# Side-chain requirements of a minibinder directed against Rpo4

The target was DNA-directed RNA polymerase subunit Rpo4: MIGKKIVSQENLSLFELKQVLSERNKEGELSYEQQAAFDYSKKFAKVSPSKGEKLLKDLKAIEGLDDDFITKAIDILPTDLDTAKLIAYRTNPNLDDEKLKKVVELTSKHAK

The starting design was a 73-residue minibinder: GEEDFRDATPEEDEIIKELADLKLKGELTENYYIETPLRRLKKDEDGKTFINIFFIVVVDGEIKRLRLTLPRN

This is the structural model for those sequences.
């Protein structure tokens, strides 16, 4: 039995998951699993859509950041270098401290 | 990566919801924990889109790596 091939994929931050499910919910009722995911994203997304889109754009402008790191940085909003290093350790351990400091500068502006 | 996660059972779907409620109340512990490290929007060869959500949960100190699959459409 030949399974279906995935032809494209992209990471979703929590704010993006919230937006996708919010748009789907305008078209009709969500399934049980969709509603659980929507509820989770509403409760735990830390950035508004407009702030999240700007932060995503700013982080993508930093050379060498991979998508897994960027997504986690948006979800977590590190306020110090040590937290950013922990995120990098799990995703891209070769990121240097200067890039991580730039990340924290951007993400800490959105953390409250 | 994704290969470390397996499909959640229906019982585990309920566990995810219960742990999310504990998280909202600030009641997570080392023995009852939840986070979602990764989510991906995917498109298959037939053009259908879906979302994979990956959870790490701890129940009674046991770590489980679970995947949920949601149709987008």
């Amino acid at each position: 039995m030949i399974g279906k091939k995935i032809v494209s994929q992209e990471n979703l931050s929590l704010f993006e998951l919230k937006q996708v499910l919010s748009e789907r919910n305008k078209e009709g009722e969500l399934s049980y699993e969709q509603q659980a995911a929507f509820d989770y994203s509403k409760k735990f997304a830390k950035v508004s859509p407009s702030k999240g889109e700007k932060l995503l754009k700013d982080l993508k402008a930093i050379e060498g950041l991979d998508d897994d790191f960027i997504t986690k940085a948006i979800d977590i909003l590190p306020t110090d270098l040590d937290t950013a290093k922990l995120i990098a350790y799990r995703t891209n351990p070769n990121l240097d401290d200067e890039k991580l400091k730039k990340v924290v500068e951007l993400t800490s502006k959105h953390a409250k | 990566g994704e290969e470390d996660f397996r499909d959640a059972t229906p019982e585990e779907d309920e566990i995810i919801k219960e742990l999310a409620d504990l998280k909202l109340k600030g009641e997570l512990t080392e023995n009852y924990y939840i986070e979602t490290p990764l989510r991906r929007l995917k498109k298959d060869e037939d053009g259908k889109t879906f979302i994979n959500i990956f959870f790490i949960v701890v129940v009674d100190g046991e770590i489980k790596r679970l995947r949920l699959t949601l149709p987008r459409n």

The site had two parts. The binder's second strand paired with the target backbone between Val7 and Leu12, while its first helix lay against a target helix bearing Tyr32, Ala36, Tyr40 and Lys43. All structures and outcomes reported here were predicted computationally and have not been verified by measurement. Each mutant was compared with its parent, the best design at that point. Residues belong to the binder unless assigned to the target.

## 1. p.Lys17Leu and p.Arg72Glu

Lys17, in the first helix, rested against target Tyr32 and Ala36, and Arg72, in the terminal loop, against target Val20. With p.Lys17Leu and p.Arg72Glu in place, the binder was predicted to fall far short of its parent. It adopted a different pose, in which neither new residue kept a stable contact. The two effects could not be separated, and the mutant was discarded.

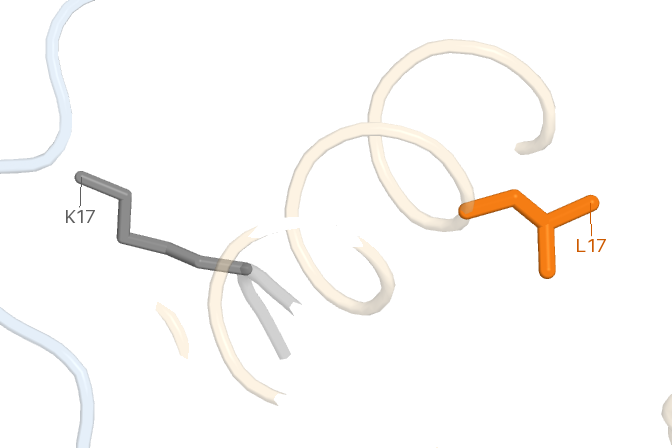
The site of p.Lys17Leu, with the parent superposed on the mutant pose (old side chain gray, new orange); target residues, elsewhere blue, are too distant to appear. In every panel, a dashed line is a polar contact in that particular model; the text goes by what most predictions agree on, which may be fewer bonds.

## 2. p.Arg40Lys

The mutation p.Arg40Lys replaced a second-strand arginine that hydrogen-bonded to target Asn11 and formed a salt bridge with target Asp68. The predicted outcome was an improvement, and this mutant became the parent. Lys40 only grazed target residues Gln9 to Leu12, so the contacts did not explain the gain.

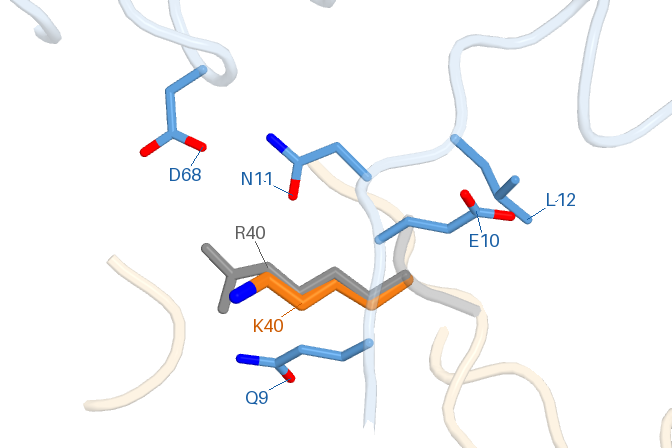
The mutation p.Arg40Lys beside target Gln9 to Leu12 and Asp68.

## 3. p.Glu2Gln

Glu2, in the opening loop, brushed target Gln9. In a word, the computed effect of p.Glu2Gln was neutral. The new amide hydrogen-bonded to target Gln9, but this peripheral bond apparently added little, and the parent was kept.

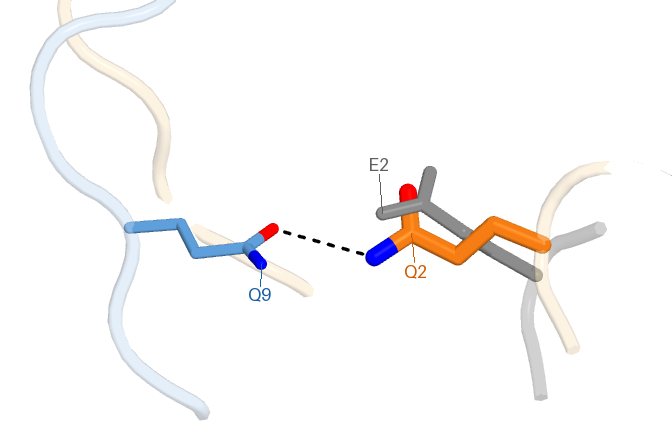
The mutation p.Glu2Gln beside target Gln9.

## 4. p.Glu45Asp and p.Arg72Ala

Loop residue Glu45 lay against target Lys4 and Lys5, pairing with the latter's backbone, while Arg72 skimmed target Val20, Arg24 and Gln34. The prediction suggested that p.Glu45Asp with p.Arg72Ala would render the binder far less potent. The mutant could not be placed reliably and was dropped. Shortening side chains at two separate edges of the interface may have loosened both.

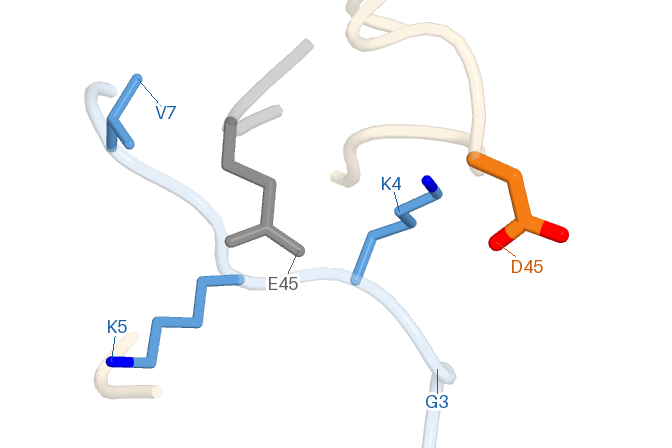
The mutation p.Glu45Asp, superposed on the parent's pose, near target Gly3, Lys4, Lys5 and Val7.

## 5. p.Asp44Ala

Asp44 ended the second strand in marginal contact with target Lys4 to Val7. After p.Asp44Ala, the modelled complex held about as well as before. Alanine was equally marginal, although Glu45 lost its packing against target Lys4. The carboxylate seemed dispensable, but the mutation was not adopted.

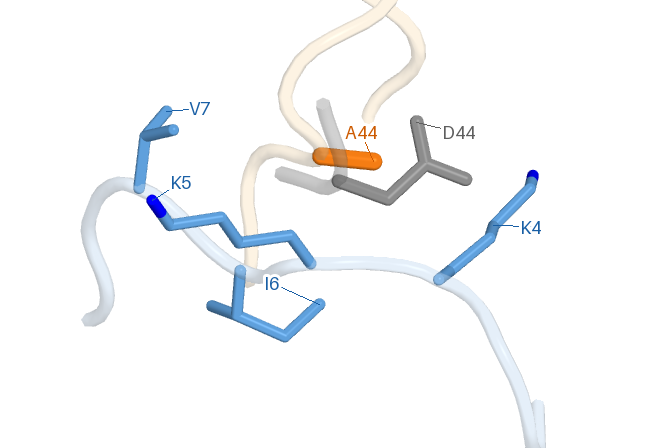
The mutation p.Asp44Ala alongside target Lys4 to Val7.

## 6. p.Lys17Leu and p.Arg39Ala

Lys17 touched target Tyr32. Arg39, in the second strand, bonded to the backbone of target Leu12, lay against target Leu12, Leu14 and Leu17, and formed a salt bridge with target Asp75. Carrying p.Lys17Leu and p.Arg39Ala, the binder outperformed its parent in prediction, and both were retained.

The binder's Leu17 met target Ala36, while Ala39 kept only the backbone pairing. Nearby, Thr36 left target Tyr40 for target Ile76 and took over from Pro37 a backbone hydrogen bond to target Lys72, while Pro37 settled against target Tyr40. Removing a large charged residue from a leucine-rich surface may have let this loop seat better, although neither mutation was tested alone.

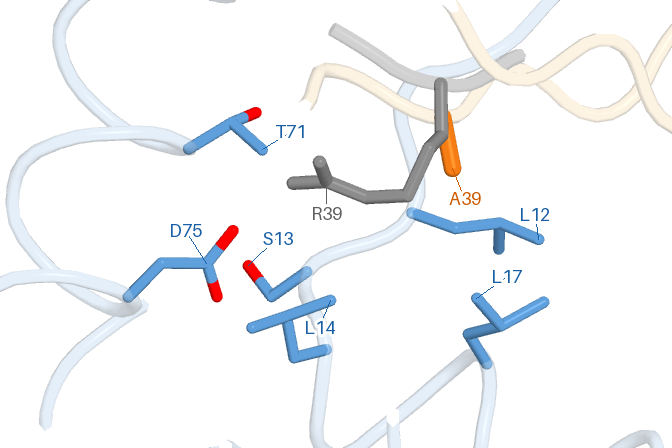
The mutation p.Arg39Ala among target Leu12, Leu14, Leu17 and Asp75.

## 7. p.Pro37Leu and p.Asp44Glu

The mutations p.Pro37Leu and p.Asp44Glu altered residues that contacted target Tyr40 and Lys4, respectively. The result was a steep decline in predicted binding, and the parent stood.

Glu44 still touched target Lys4, but Leu37 exchanged the tyrosine contact for a backbone hydrogen bond to target Lys72. Thr36, Glu14 and Asp46 lost interactions with target Ile76, Tyr32 and Lys4, respectively. Proline's rigid ring may have organized the loop, though a contribution from Glu44 could not be excluded.

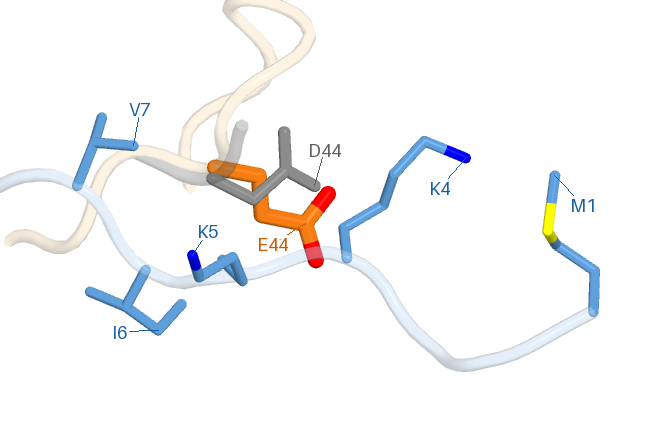
The mutation p.Asp44Glu near target Met1 and Lys4 to Val7.

## 8. p.Leu41Val and p.Glu45Asp

Strand residue Leu41 paired with target Glu10 and contacted target Leu12; Glu45 paired with target Lys5 and contacted target Lys4. The computed effect of p.Leu41Val with p.Glu45Asp was best summarized as neutral, and neither was kept. Valine, well suited to strands, preserved the leucine's contacts. Asp45 hydrogen-bonded to the target backbone from Gly3 to Lys5, perhaps offsetting the packing that it and Asp44 lost against target Lys4.

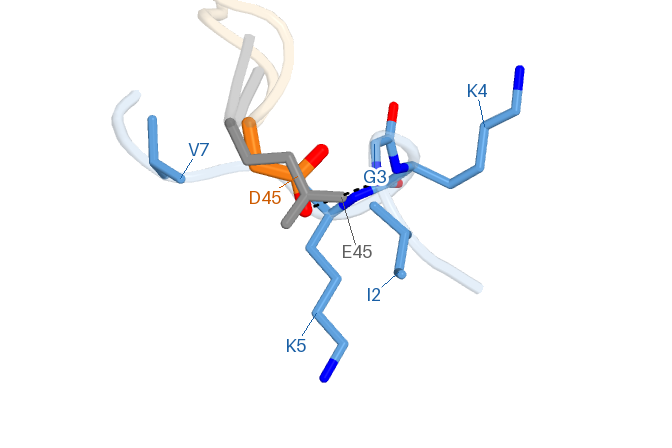
The mutation p.Glu45Asp beside target Ile2 to Lys5 and Val7.

## 9. p.Glu45Gln and p.Phe55Trp

Glu45 engaged target Lys4 and Lys5, and Phe55, in the third strand, met target Tyr40. Together, p.Glu45Gln and p.Phe55Trp were expected to make the binder less potent, and were rejected. Both new residues kept those partners, but Ile53 lost contact with target Leu17 and Ala37, and Leu70 with target Leu21. The bulkier indole plausibly disturbed the neighbouring hydrophobic packing, although its effect was not isolated.

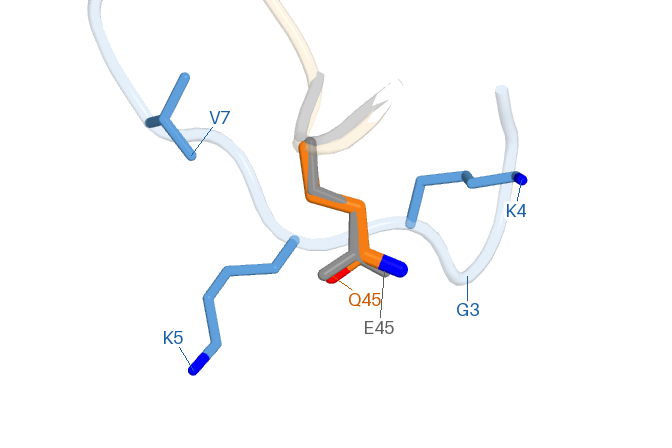
The mutation p.Glu45Gln near target Gly3, Lys4, Lys5 and Val7.

## 10. p.Lys42Arg and p.Asn73Ser

Strand residue Lys42 lay across target Ile6 and Gln9, and the terminal Asn73 grazed target Arg24 and Gln34. Following p.Lys42Arg and p.Asn73Ser, the predicted strength of the complex was essentially unchanged, so the parent remained. Arg42, Lys40 and the Ser73 backbone gained hydrogen bonds to target Gln9, Asn11 and Arg24, respectively. Such bonds may merely have replaced bonds to water.

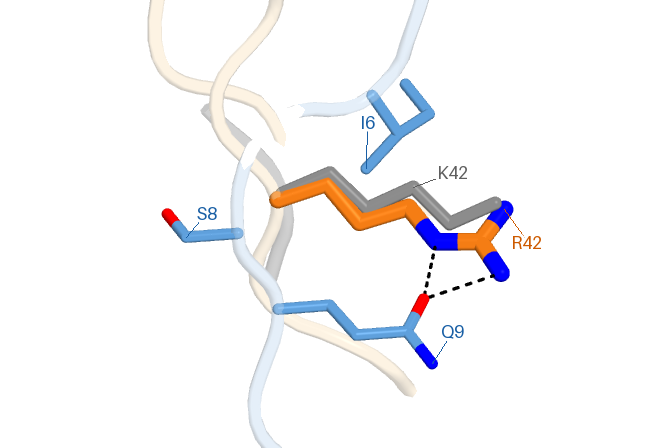
The mutation p.Lys42Arg with target Ile6, Ser8 and Gln9.

## 11. p.Leu24Glu and p.Lys40Arg

Leu24, in the first helix, rested on target Lys43 and Phe44, while Lys40 skimmed the target strand and target Asp68. With p.Leu24Glu and p.Lys40Arg in place, the binder roughly matched its parent in prediction and did not replace it. Glu24 kept the packing and added a salt bridge to target Lys43; Arg40 recovered its bonds to target Asn11 and Asp68. The cost of desolvating these charges may have cancelled their attraction.

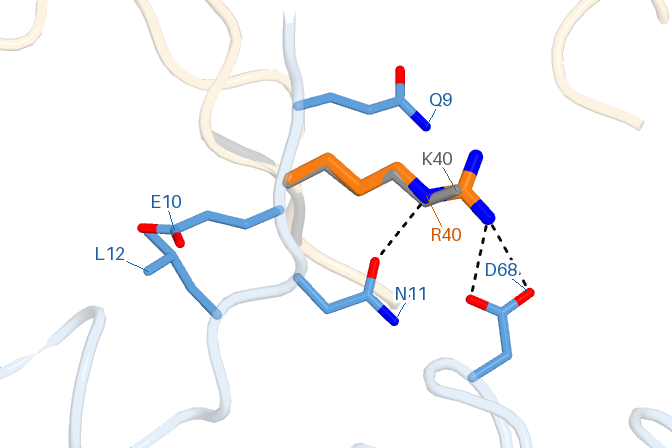
The mutation p.Lys40Arg beside target Gln9 to Leu12 and Asp68.

## 12. p.Lys40Arg and p.Glu45Asp

This mutant combined p.Lys40Arg, at a lightly engaged position, with p.Glu45Asp, at the contact with target Lys4 and Lys5. The outcome was a large fall in predicted binding, and the pair was discarded.

Arg40 again bonded to target Asn11 and Asp68. Asp45 held only target Lys5, without the extra bonds of mutant 8, and the helix contacts shifted, with Asp13 and Glu14 losing interactions with target Tyr32. Each mutation had been tolerated with another partner, so the damage probably depended on context.

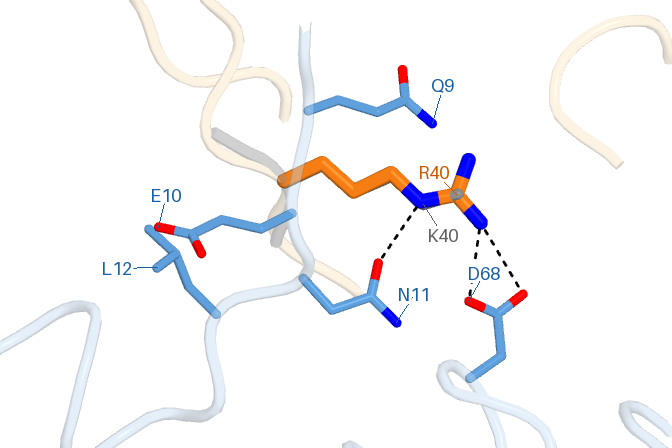
The site of p.Lys40Arg, including target Asn11 and Asp68.

## 13. p.Ala39Trp and p.Lys43Thr

In the second strand, Ala39 paired with target Leu12, and Lys43 with target Val7 and Ser8. Put briefly, the prediction for p.Ala39Trp with p.Lys43Thr was far worse, and neither was retained.

Both pairings survived. Thr43 added a hydrogen bond to target Ser8, and Trp39 reached target Leu14, Leu17, Ala37 and Tyr40, yet Asp13 and Glu14 again lost their hold on target Tyr32. The indole may have acted as a wedge, although the pair could not establish this.

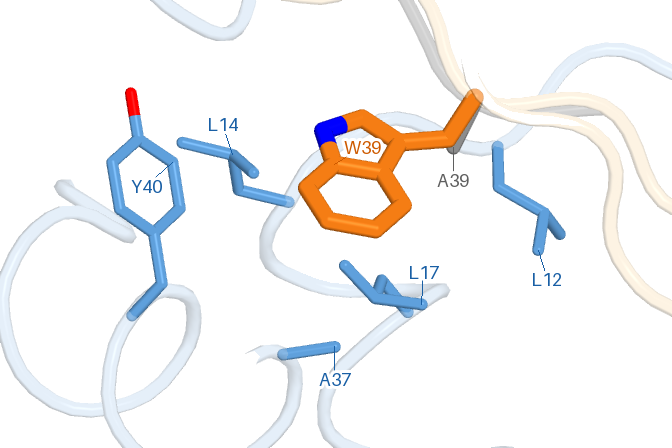
The mutation p.Ala39Trp among target Leu12, Leu14, Leu17, Ala37 and Tyr40.

## 14. p.Asp13Ile and p.Arg72Leu

Helix residue Asp13 touched target Tyr32 but lay near the like charge of target Glu33, while Arg72 made only glancing contacts with target Val20, Arg24 and Gln34. Modelling indicated that p.Asp13Ile and p.Arg72Leu would render the binder more potent, and both were carried forward.

Ile13 packed against target Tyr32 and Glu33, Leu72 against target Val20, and Glu14 gained packing against target Tyr32. Relief of charge repulsion and a better nonpolar match to the valine were both plausible contributors.

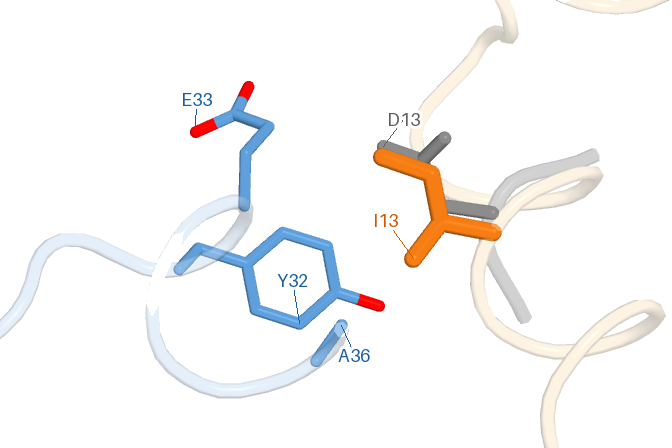
The mutation p.Asp13Ile facing target Tyr32, Glu33 and Ala36.

## 15. p.Leu28Ala and p.Leu38Ile

Loop residue Leu28 had no persistent target contact, whereas strand residue Leu38 met target Asp68 and Thr71. With p.Leu28Ala and p.Leu38Ile, the complex was predicted to stay about as stable, and the parent was kept. Ala28 remained unengaged, and Ile38 traded target Thr71 for target Lys72, apparently an even exchange.

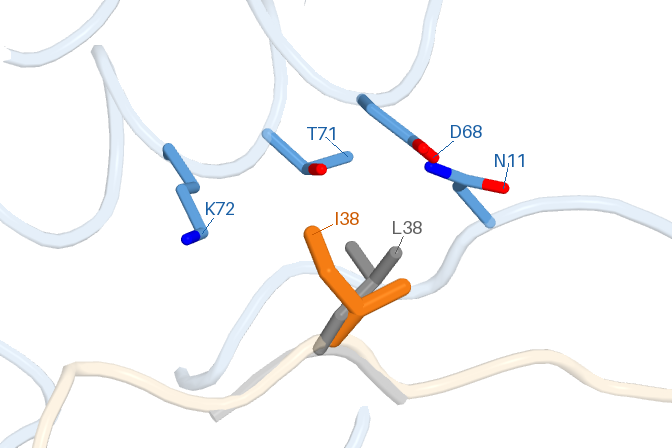
The mutation p.Leu38Ile near target Asn11, Asp68, Thr71 and Lys72.

## 16. p.Leu24Glu and p.Glu35Asp

Leu24 lay against target Lys43 and Phe44, and loop residue Glu35 formed a salt bridge with target Arg90. Bearing p.Leu24Glu and p.Glu35Asp, the binder was computed to be on a par with its parent and was not adopted. Asp35 preserved the bridge, while Glu24 kept its packing and again paired with the charge of target Lys43, seemingly without net benefit.

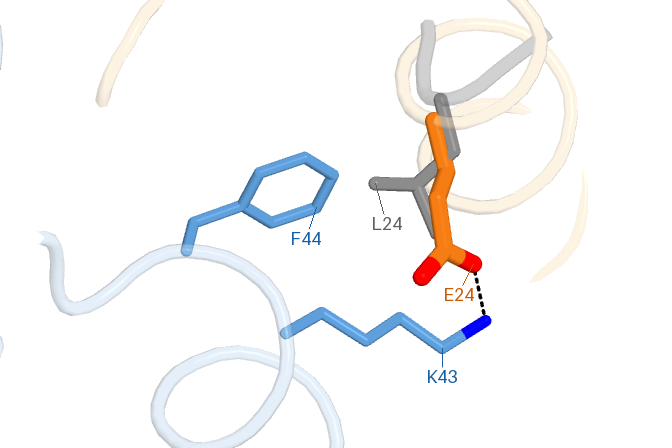
The mutation p.Leu24Glu against target Lys43 and Phe44.

## 17. p.Lys40Arg

The mutation p.Lys40Arg was introduced alone, where lysine only brushed target Gln9 to Leu12 and Asp68. The outcome was no appreciable change in predicted binding, and lysine stayed. Arginine restored the bonds to target Asn11 and Asp68 to no advantage. The preference for lysine in mutant 2 therefore appeared to depend on the surrounding sequence.

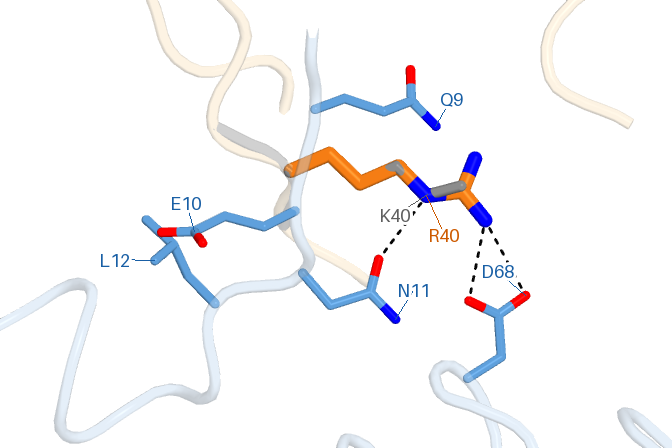
The mutation p.Lys40Arg with target Gln9 to Leu12 and Asp68.

## 18. p.Lys40Arg and p.Lys43Arg

Lys40 remained loosely engaged, while the binder's Lys43 paired with target Val7 and Ser8 and lay against that valine. One word described the predicted effect of p.Lys40Arg with p.Lys43Arg: neutral. Arg40 made its usual bonds and Arg43 reproduced the lysine's contacts, probably because position 43 acted largely through its backbone. Neither was kept.

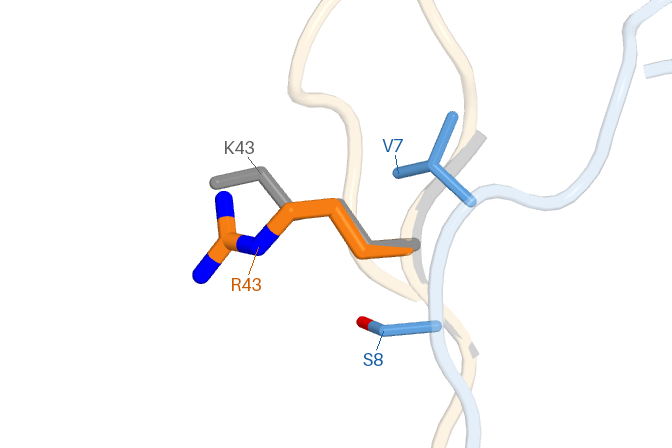
The mutation p.Lys43Arg beside target Val7 and Ser8.

## The resulting design and the preferences of the site

The best design was mutant 14, which carried p.Asp13Ile, p.Lys17Leu, p.Arg39Ala, p.Arg40Lys and p.Arg72Leu. Its interface was modelled with confidence, and it was predicted to bind far better than the starting design.

Its sequence was: GEEDFRDATPEEIEIILELADLKLKGELTENYYIETPLAKLKKDEDGKTFINIFFIVVVDGEIKRLRLTLPLN

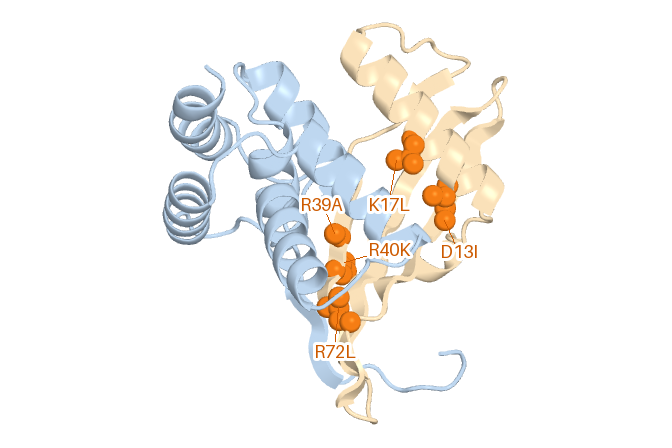
The whole final complex, with the target pale blue, the binder pale orange and side chains that differ from the start as orange spheres.

The predictions favored a binder that paired its backbone with the target's through positions 39, 41, 43 and 45, supported by hydrophobic packing from Ile51, Ile53, Phe55 and Leu70. They preferred a small residue at 39 and aliphatic residues at 13, 17 and 72, facing target Tyr32, Ala36 and Val20, although these preferences emerged in pairs. Acidic residues at 21, 35 and 46 complemented target Lys43, Arg90 and Lys4. Position 41 accepted leucine or valine, and in the final design positions 40 and 43 accepted lysine or arginine.

The predictions argued, again from double mutants, against tryptophan at 39 or 55, replacing Pro37, and placing an acid at 13 or 72. Aspartate at 45 was risky, being tolerated in only one of three combinations. Additional hydrogen bonds and salt bridges repeatedly brought no predicted gain; the site appeared instead to reward nonpolar side chains of modest size around an undisturbed strand pairing.